# Fitting an antibody to a greasy surface edged with charge

A site that mixes exposed hydrophobic side chains with charged and polar ones poses a double problem: a binder must cover the former while replacing the hydrogen bonds the latter make with water. Here that site lies on the helices and loops of an HK97 gp10 family phage protein from Pseudomonadota, possibly a single domain of it.

Target: MPVAVKLKGVEQEFAKKDRELTKFVNTSMRARAFQALGELKRVTPVDTGRARNSWSISKSGSYFRSSLGGVGSISPELLQPPSSLKIESLYVTNGVNYIDKLNAGSSQQAPSRFIESTVLRYFDIEGLVYLEVT

Starting antibody Fv: VH: EVKLVESGGGLVQPGGSLKLSCAASGITFSKFEMSWVRQTPEKRLEWVAYINASGSYTYYPDTVKGRFTISRDNAKNSLYLQMSSLRSEDTAMYYCAREPSVLSSRWQGAVWGAGTTVTVSS VL: DIQMTQSPSSLSASLGGKVTITCKASQDVYLTLAWYQHKPGKGPRLLIQYDEFLQPDIPSRFTGSGSGRDYSFSISNLEPEDIAIYYCLQDYSGRTFGGGTQLEIK

Here is the predicted structure of the unmutated complex.
């Protein structure tokens, strides 16, 4: 089942009224997002590379990728300099239909809950949801 | 008036152990990520340990992994570095560092102590 | 590990002048480049974070720029208190400093 992780940003409320502080916080969140994706790619079990190359982070919890060797693991809007005074929520997603089995420890390359343990280095998590199939 | 004060440095033989402490004052210590950084006699800076605010996650470079342990006591506003299996290349000035963050709608810059010296020599 | 190649290893410049220090990373470091100042008897001081963001209470005569693997740091209107060793740091994967640049003022 594909996965979505909603990232909690406590600093967002503290920065919303100060333009320079808001730009700094937005840049900090983008930097931490790049770090989290890089580490997720590194620790994700590899066979064909499909799972490790299907991580994305974006402002949308509904954006999912499933790609063997795709470029742009990060949403194009996160590559832009911050232009908003508003602190935005972020989502880490993977569209691969067996990512839930990998996160349950199905591979010897990674322990169970490696997604949470990796993302928690950089962000608080509001939740992790697997996309169920009817 | 944020202050970080390191202690516990000294002379130790190769293979020995030493525990560094860092006392923090003037901050809500439990809200900050912390690190240990060292400067070698050759004036190179090396980051040697990281710990998140709760103490639930730590990270070490391969040069010290398995030999050094960072820990914190948030009730005592204290950061620690347990060093074991010390080598001559661990000789350095060791700095306690508060990572920059945003807290209470304010930009909280990095803060560093003045360091404590560790010498590993026969 | 990501290697940081910092140059030059030392600089000498006049008061009121401008100097530039460079760092090259062995791979992209995605917004995680920082610049530090270190003076004898004191802890290091963070000057610039996230490539170009000047830290609180740091004078605007310090600037950072660059992207990808190639980064530059400049000090304009040099003052005597700028005598120090300067380091870049990448924080993308692990944390690695450049070799440092000793700044002297003649």
């Amino acid at each position: 089942m594909p996965v979505a992780v909603k990232l909690k940003g406590v600093e967002q409320e503290f920065a919303k009224k100060d333009r320079e502080l808001t730009k700094f916080v937005n840049t900090s969140m983008r930097a931490r997002a790049f770090q989290a994706l890089g580490e997720l790619k590194r620790v994700t079990p590899v066979d064909t590379g499909r799972a490790r190359n299907s991580w994305s982070i974006s402002k949308s919890g509904s954006y999912f990728r499933s790609s063997l060797g795709g470029v742009g693991s990060i949403s194009p809007e996160l590559l832009q300099p911050p232009s908003s005074l508003k602190i935005e929520s972020l989502y880490v997603t993977n569209g691969v239909n067996y990512i839930d089995k990998l996160n349950a420890g199905s591979s010897q390359q990674a322990p169970s809950r490696f997604i949470e343990s990796t993302v928690l280095r950089y962000f608080d998590i509001e939740g992790l949801v697997y996309l169920e199939v009817t | 008036e944020v202050k970080l004060v390191e202690s516990g440095g000294g002379l130790v033989q190769p293979g020995g152990s030493l525990k560094l402490s860092c006392a923090a004052s003037g901050i809500t210590f439990s809200k900050f990520e912390m690190s240990w950084v060292r400067q070698t006699p050759e004036k190179r800076l090396e980051w040697v340990a990281y710990i998140n605010a709760s103490g639930s996650y730590t990270y070490y470079p391969d040069t010290v992994k398995g030999r050094f342990t960072i820990s914190r006591d948030n009730a005592k506003n204290s950061l620690y570095l347990q060093m074991s299996s010390l080598r001559s290349e661990d000789t350095a000035m060791y700095y306690c560092a508060r990572e920059p963050s945003v807290l209470s709608s304010r930009w909280q810059g990095a803060v560093w102590g003045a360091g404590t010296t560790v010498t590993v020599s026969s | 590990d990501i290697q940081m190649t910092q140059s030059p290893s030392s600089l000498s410049a006049s008061l009121g002048g401008k100097v530039t220090i460079t760092c090259k990373a062995s791979q992209d470091v995605y917004l995680t480049l920082a610049w530090y100042q270190h003076k004898p008897g004191k802890g290091p001081r963070l000057l610039i974070q996230y490539d170009e963001f000047l830290q609180p209470d740091i004078p605007s005569r310090f600037t950072g720029s660059g992207s990808g693997r190639d980064y530059s740091f400049s000090i304009s209107n040099l003052e005597p208190e700028d005598i120090a060793i300067y380091y870049c740091l990448q924080d993308y994967s692990g944390r690695t400093f450049g070799g440092g640049t000793q700044l002297e003022i003649k």

All structures and binding outcomes here come from prediction, not laboratory measurement. Numbering runs sequentially along each chain, and residues without a chain label belong to the target. Each mutant is compared with the reference, the best design so far.

## Heavy-chain S105G and light-chain Y30T

Both swaps shrink side chains that lean on target aromatics: heavy-chain Ser105 (CDR-H3) on Phe14, and light-chain Tyr30 (CDR-L1) on Phe34. The mutant ranks far lower. No reliable pose emerges; losing the tyrosine ring may matter, but this pair cannot establish that.

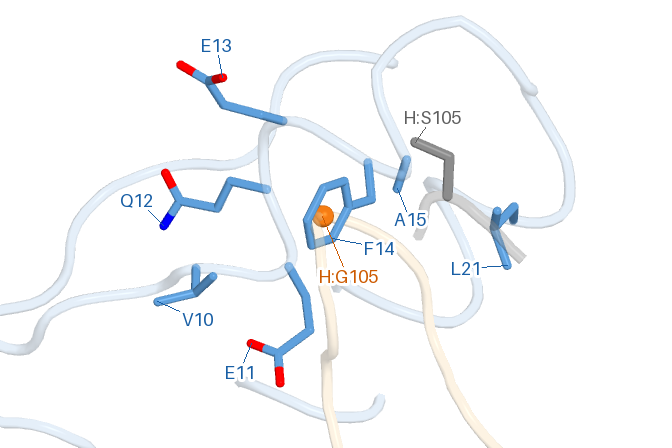
Heavy-chain S105G overlaid on the reference pose near Phe14, with old side chains gray, new ones orange and target residues blue. These views use one predicted model apiece and draw its polar contacts as dashes; some don't hold up in repeat predictions, and the text doesn't count them.

## Heavy-chain F32Y+S104G+R106K

These modest swaps lie at the margins: heavy-chain Ser104 grazes Phe14, while heavy-chain Phe32 and Arg106 lack steady partners. The mutant underperforms in silico. None of the replacements holds the target, and the contacts offer little explanation.

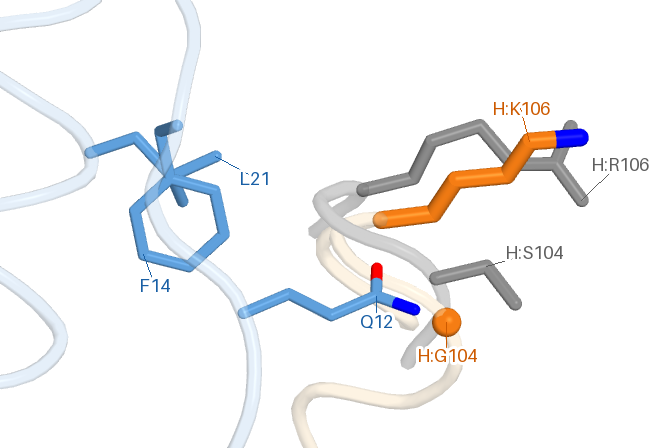
Heavy-chain S104G+R106K near Gln12, Phe14 and Leu21.

## Heavy-chain Y57E+V102Y+S105L

Glutamate replaces heavy-chain Tyr57 (CDR-H2), which rests against Arg121. Larger residues replace heavy-chain Val102, nestled among Leu21, Phe24 and Val25, and heavy-chain Ser105, beside Phe14. This combination ranks far lower. Its placement is uncertain, so crowding around CDR-H3 is only a guess.

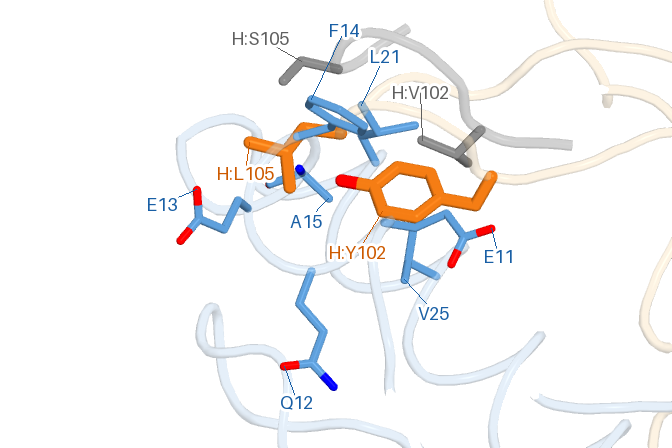
Heavy-chain V102Y+S105L overlaid on the reference pose near Phe14, Leu21 and Val25.

## Light-chain Y50M+F53H+D91E

In CDR-L2, light-chain Tyr50 covers Phe24, Thr27, Ser28 and Ala31 and hydrogen-bonds to Ser28, while light-chain Phe53 meets Lys23, Phe24 and Thr27. Light-chain Asp91 (CDR-L3) makes a backbone hydrogen bond with Gln35. Swapping all three underperforms badly in silico. No dependable complex is predicted, perhaps partly because methionine lacks tyrosine's ring and hydroxyl.

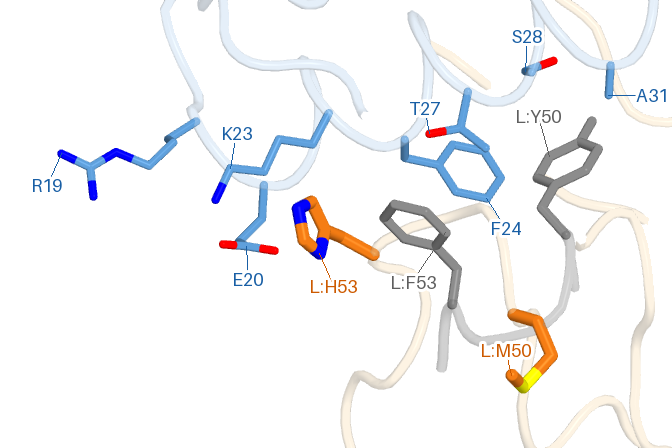
Light-chain Y50M+F53H overlaid on the reference pose near Phe24 and Ser28.

## Light-chain L31K+F53N+D91S

Light-chain Leu31, touching Arg30, Ala31 and Phe34, becomes lysine. Light-chain Phe53, over Phe24, becomes asparagine, and light-chain Asp91, by Gln35, becomes serine. The mutant ranks far below the reference. Its pose is unresolved; lost hydrophobic cover and a positive charge near Arg30 are plausible causes.

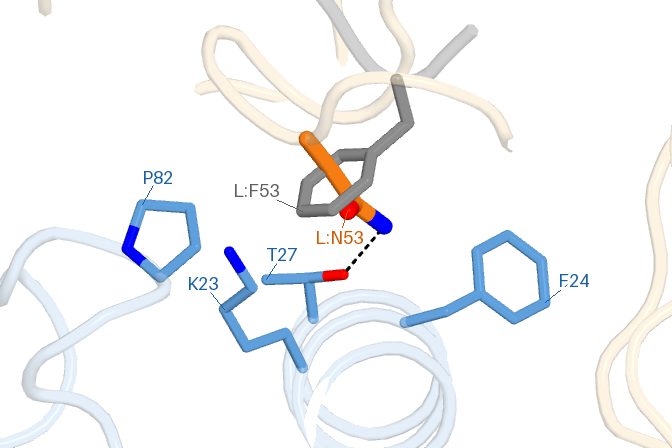
Light-chain F53N near Lys23, Phe24 and Thr27.

## Light-chain T32S+Y92H

Both residues shrink: light-chain Thr32 touches Gln35, and light-chain Tyr92 lies against Phe34 and Gln35. Again the mutant ranks far lower. With no trustworthy pose, reduced nonpolar contact remains a tentative explanation.

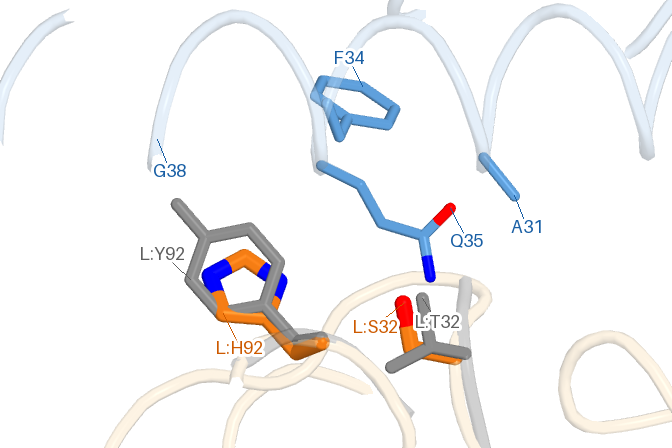
Light-chain T32S+Y92H overlaid on the reference pose near Phe34 and Gln35.

## Heavy-chain V102I+S105G

Heavy-chain Val102 gains a carbon in the Leu21, Phe24 and Val25 patch, and heavy-chain Ser105 loses its side chain beside Phe14. The ranking is essentially unchanged, and the reference stays. The isoleucine retains Phe24 and Val25, while the glycine brushes Leu21. Since glycine is tolerated here, light-chain Y30T becomes the likelier culprit in the first mutant.

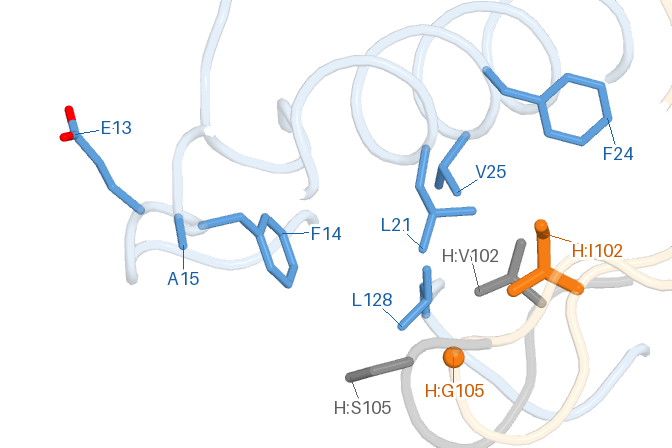
Heavy-chain V102I+S105G near Leu21, Phe24 and Val25.

## Heavy-chain S105L and light-chain Y50W

These swaps enlarge heavy-chain Ser105, against Phe14, and light-chain Tyr50, the partner of Ser28. In silico, the pair underperforms by a wide margin. No credible pose results. Either residue could be too bulky, and tryptophan also gives up the hydroxyl.

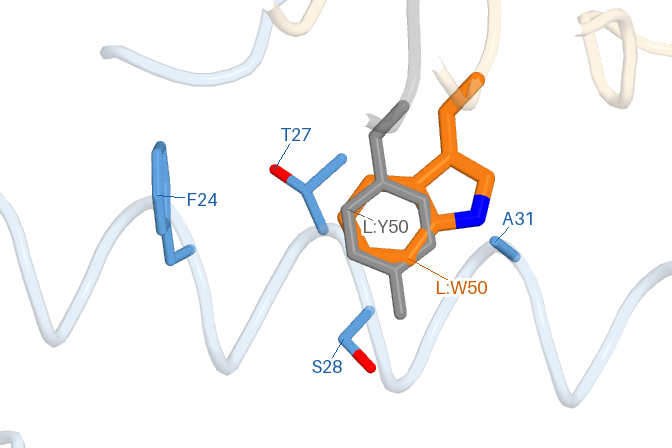
Light-chain Y50W near Phe24, Thr27, Ser28 and Ala31.

## Light-chain Q49W+Y92L

Tryptophan replaces light-chain Gln49, a framework residue touching Phe24, and leucine replaces light-chain Tyr92, against Phe34 and Gln35. The mutant ranks much lower. Both keep their partners, but light-chain Tyr50 loses Thr27 and its Ser28 hydrogen bond, and heavy-chain Val102 loses Val25. The swaps may unseat their neighbors.

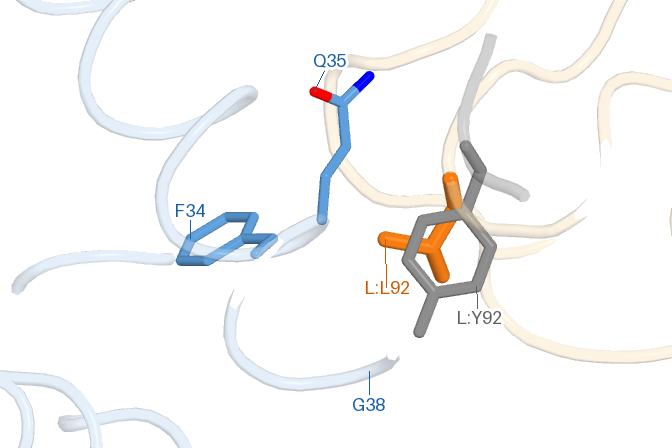
Light-chain Y92L near Phe34 and Gln35.

## Heavy-chain W107F and light-chain L31Y+F53L

Smaller hydrophobes replace heavy-chain Trp107 and light-chain Phe53, both on Phe24, while light-chain Leu31, by Arg30, Ala31 and Phe34, becomes aromatic. The mutant outperforms in silico and becomes the reference. Both smaller residues still reach Phe24, and the tyrosine keeps Arg30 and Phe34. Light-chain Gln49 leaves Phe24, while light-chain Glu52 gains Pro82. Trimming may ease the fit, though no swap is isolated.

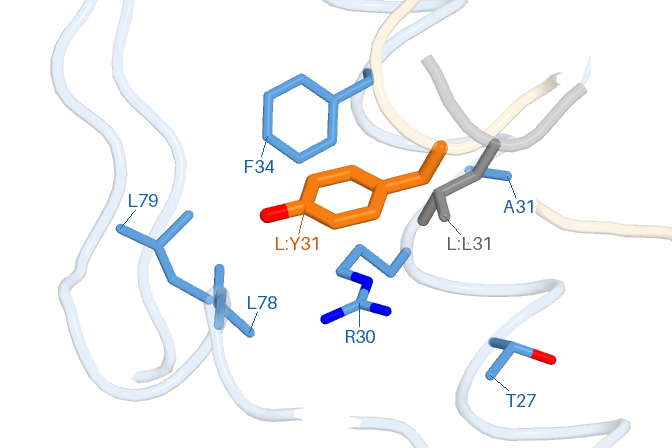
Light-chain L31Y near Arg30, Ala31 and Phe34.

## Heavy-chain S54N+P100A and light-chain Y31H+L53R

Here heavy-chain Ser54 hydrogen-bonds to Asp124 and heavy-chain Pro100 touches Phe24. Light-chain Tyr31 meets Arg30 and Phe34, and light-chain Leu53 meets Lys23 and Phe24. Replacing all four ranks far lower. The pose is indeterminate; arginine beside Lys23 could be repelled, and removing proline could loosen CDR-H3.

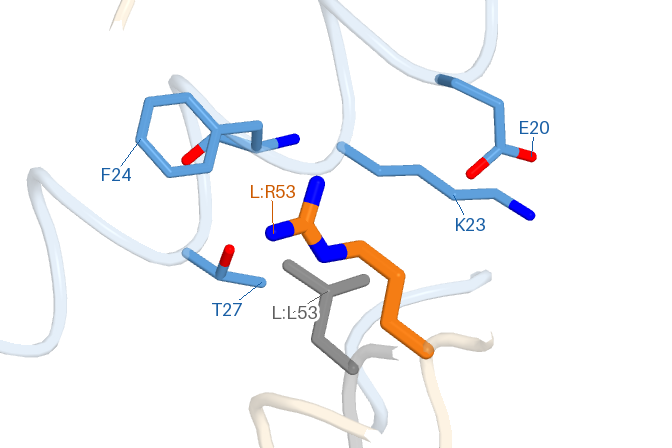
Light-chain L53R near Lys23 and Phe24.

## Heavy-chain S105G and light-chain D91W

Glycine again replaces heavy-chain Ser105 beside Phe14, and tryptophan replaces light-chain Asp91, backbone-bonded to Gln35. This pair ranks higher and is carried forward. The tryptophan keeps that bond and settles against Ala31 and Gln35, while the backbones of heavy-chain Ser104 and Gly105 hydrogen-bond to Glu11. Added burial and a more pliable loop may both contribute.

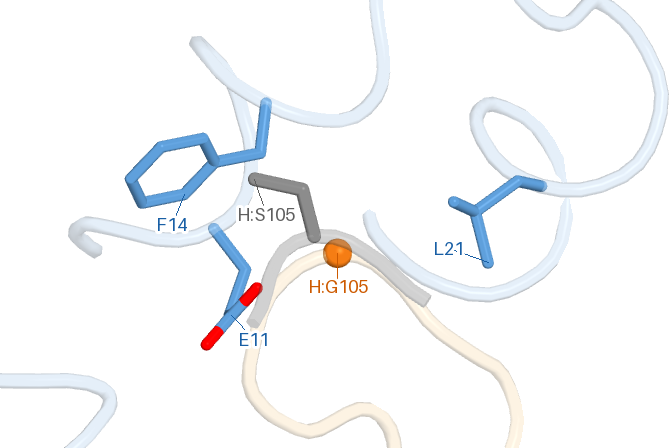
Heavy-chain S105G near Glu11, Phe14 and Leu21.

## Heavy-chain S56Y and light-chain Y50R

Heavy-chain Ser56, which skims Asp124, gains a ring, and light-chain Tyr50, spanning Phe24 to Ala31, becomes charged. The result ranks far lower. The binder shifts: the new tyrosine finds no steady partner, the arginine touches Pro82 instead of the helix, and light-chain Tyr31 loses Arg30 and Phe34. Light-chain Tyr50 may help set the orientation.

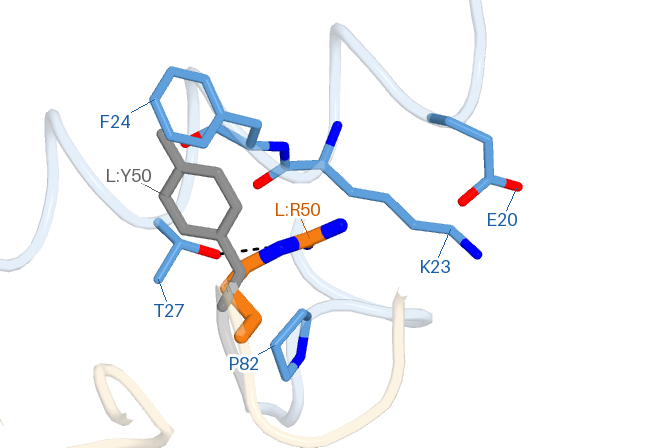
Light-chain Y50R near Phe24, Thr27 and Pro82, with the reference overlaid on the mutant's pose.

## Heavy-chain E33K+V102E and light-chain Q49F+Y92R

Charges change at heavy-chain Glu33 (CDR-H1), salt-bridged to Arg32; heavy-chain Val102, in its hydrophobic patch; and light-chain Tyr92, by Phe34 and Gln35. Light-chain Gln49, now without a steady partner, becomes phenylalanine. The mutant underperforms heavily in silico.

In a shifted pose, heavy-chain Glu102 takes over Arg32, light-chain Arg92 approaches the like-charged Lys41, and hydrogen bonds to Glu11 and Asp124 disappear. The replacement salt bridge apparently cannot offset these costs.

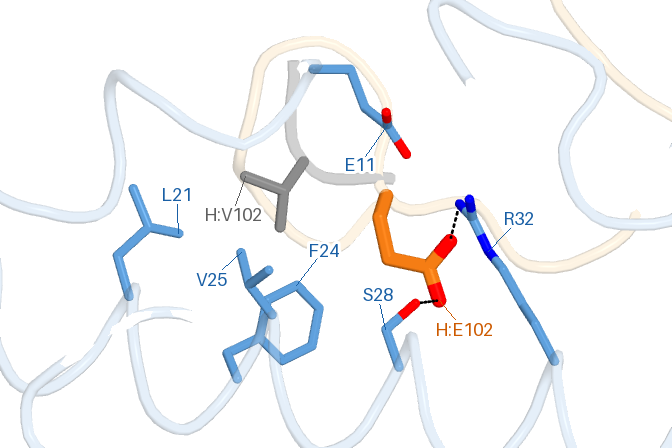
Heavy-chain V102E near Phe24, Ser28 and Arg32.

## Heavy-chain K31R+N52S+S104G and light-chain T32V

Heavy-chain Lys31 grazes Ile125, heavy-chain Asn52 touches Asp124, and heavy-chain Ser104 bonds to Glu11 through its backbone. Light-chain Thr32 only brushes Ala31. With all four swapped, the mutant ranks higher and becomes the reference.

Heavy-chain Ser52 adds a hydrogen bond to Asp124, heavy-chain Gly104 keeps Glu11, and heavy-chain Arg31 stays peripheral. Light-chain Val32 sits against Ala31, while light-chain Tyr31 trades Arg30 and Phe34 for the Leu79 backbone. Closer matching of polar and nonpolar partners probably helps, but the credit is shared.

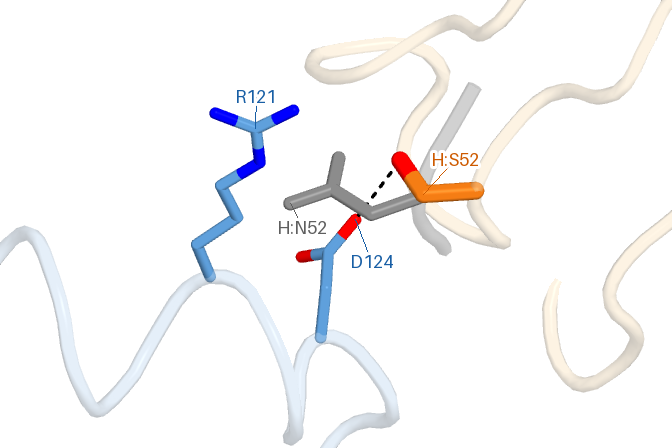
Heavy-chain N52S near Arg121 and Asp124.

## Heavy-chain T58S+G104T and light-chain Y30W

Heavy-chain Thr58, marginally touching Arg121, shrinks. Heavy-chain Gly104, bonded to Glu11, grows, as does light-chain Tyr30, against Phe34, Ile74 and Leu79. The mutant ranks lower. The tryptophan keeps those partners, but heavy-chain positions 104 and 105 lose their Glu11 bonds. Branched threonine may disfavor the loop shape they need.

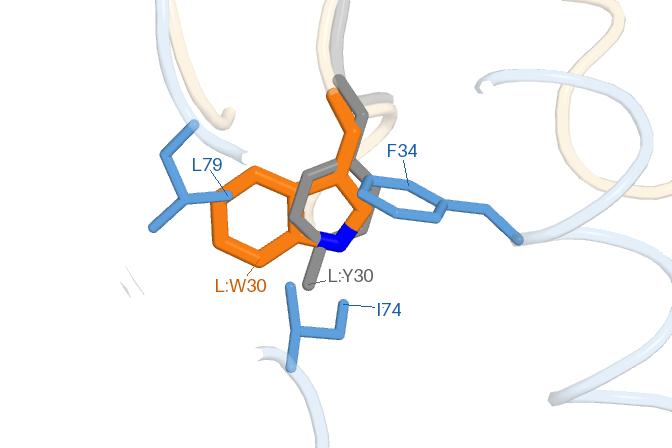
Light-chain Y30W near Phe34, Ile74 and Leu79.

## The resulting design

The best design carries heavy-chain K31R+N52S+S104G+S105G+W107F and light-chain L31Y+T32V+F53L+D91W. It ranks far higher than the start, with a confidently predicted interface.

Sequence: VH: EVKLVESGGGLVQPGGSLKLSCAASGITFSRFEMSWVRQTPEKRLEWVAYISASGSYTYYPDTVKGRFTISRDNAKNSLYLQMSSLRSEDTAMYYCAREPSVLGGRFQGAVWGAGTTVTVSS VL: DIQMTQSPSSLSASLGGKVTITCKASQDVYYVLAWYQHKPGKGPRLLIQYDELLQPDIPSRFTGSGSGRDYSFSISNLEPEDIAIYYCLQWYSGRTFGGGTQLEIK

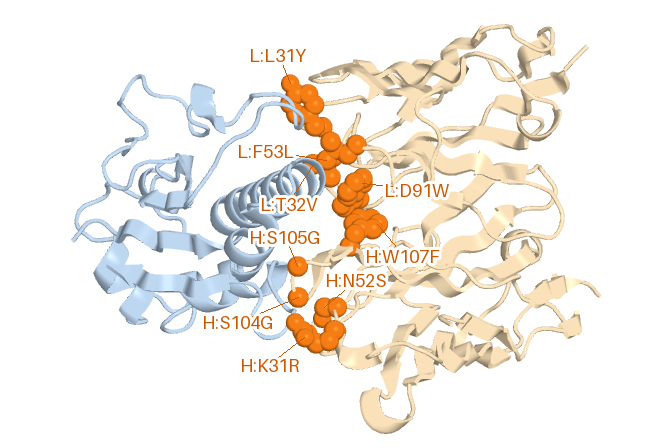
The whole complex, with target pale blue, binder pale orange and side chains changed from the start as orange spheres.

## What this target wants

The predictions favor moderate-sized hydrophobes around Leu21, Phe24 and Val25: heavy-chain Val102 and Phe107, and light-chain Leu53. They favor aromatics nearby, with light-chain Tyr50 bonding to Ser28, light-chain Tyr30 and Tyr92 against Phe34, light-chain Trp91 beside Gln35, and light-chain Tyr31 along the Leu79 to Pro82 loop.

Polar target residues suit specific partners: heavy-chain Glu33 for Arg32, small hydroxyl-bearing heavy-chain Ser52 and Ser54 for Asp124, and the backbones of heavy-chain Gly104 and Gly105 for Glu11.

Because swaps came in groups, the cautions are inferences. The predictions disfavor replacing light-chain Tyr50 or Tyr92, adding bulk at heavy-chain positions 104 and 105, introducing charge over hydrophobic patches, and placing positive side chains near Lys23, Arg30 or Lys41.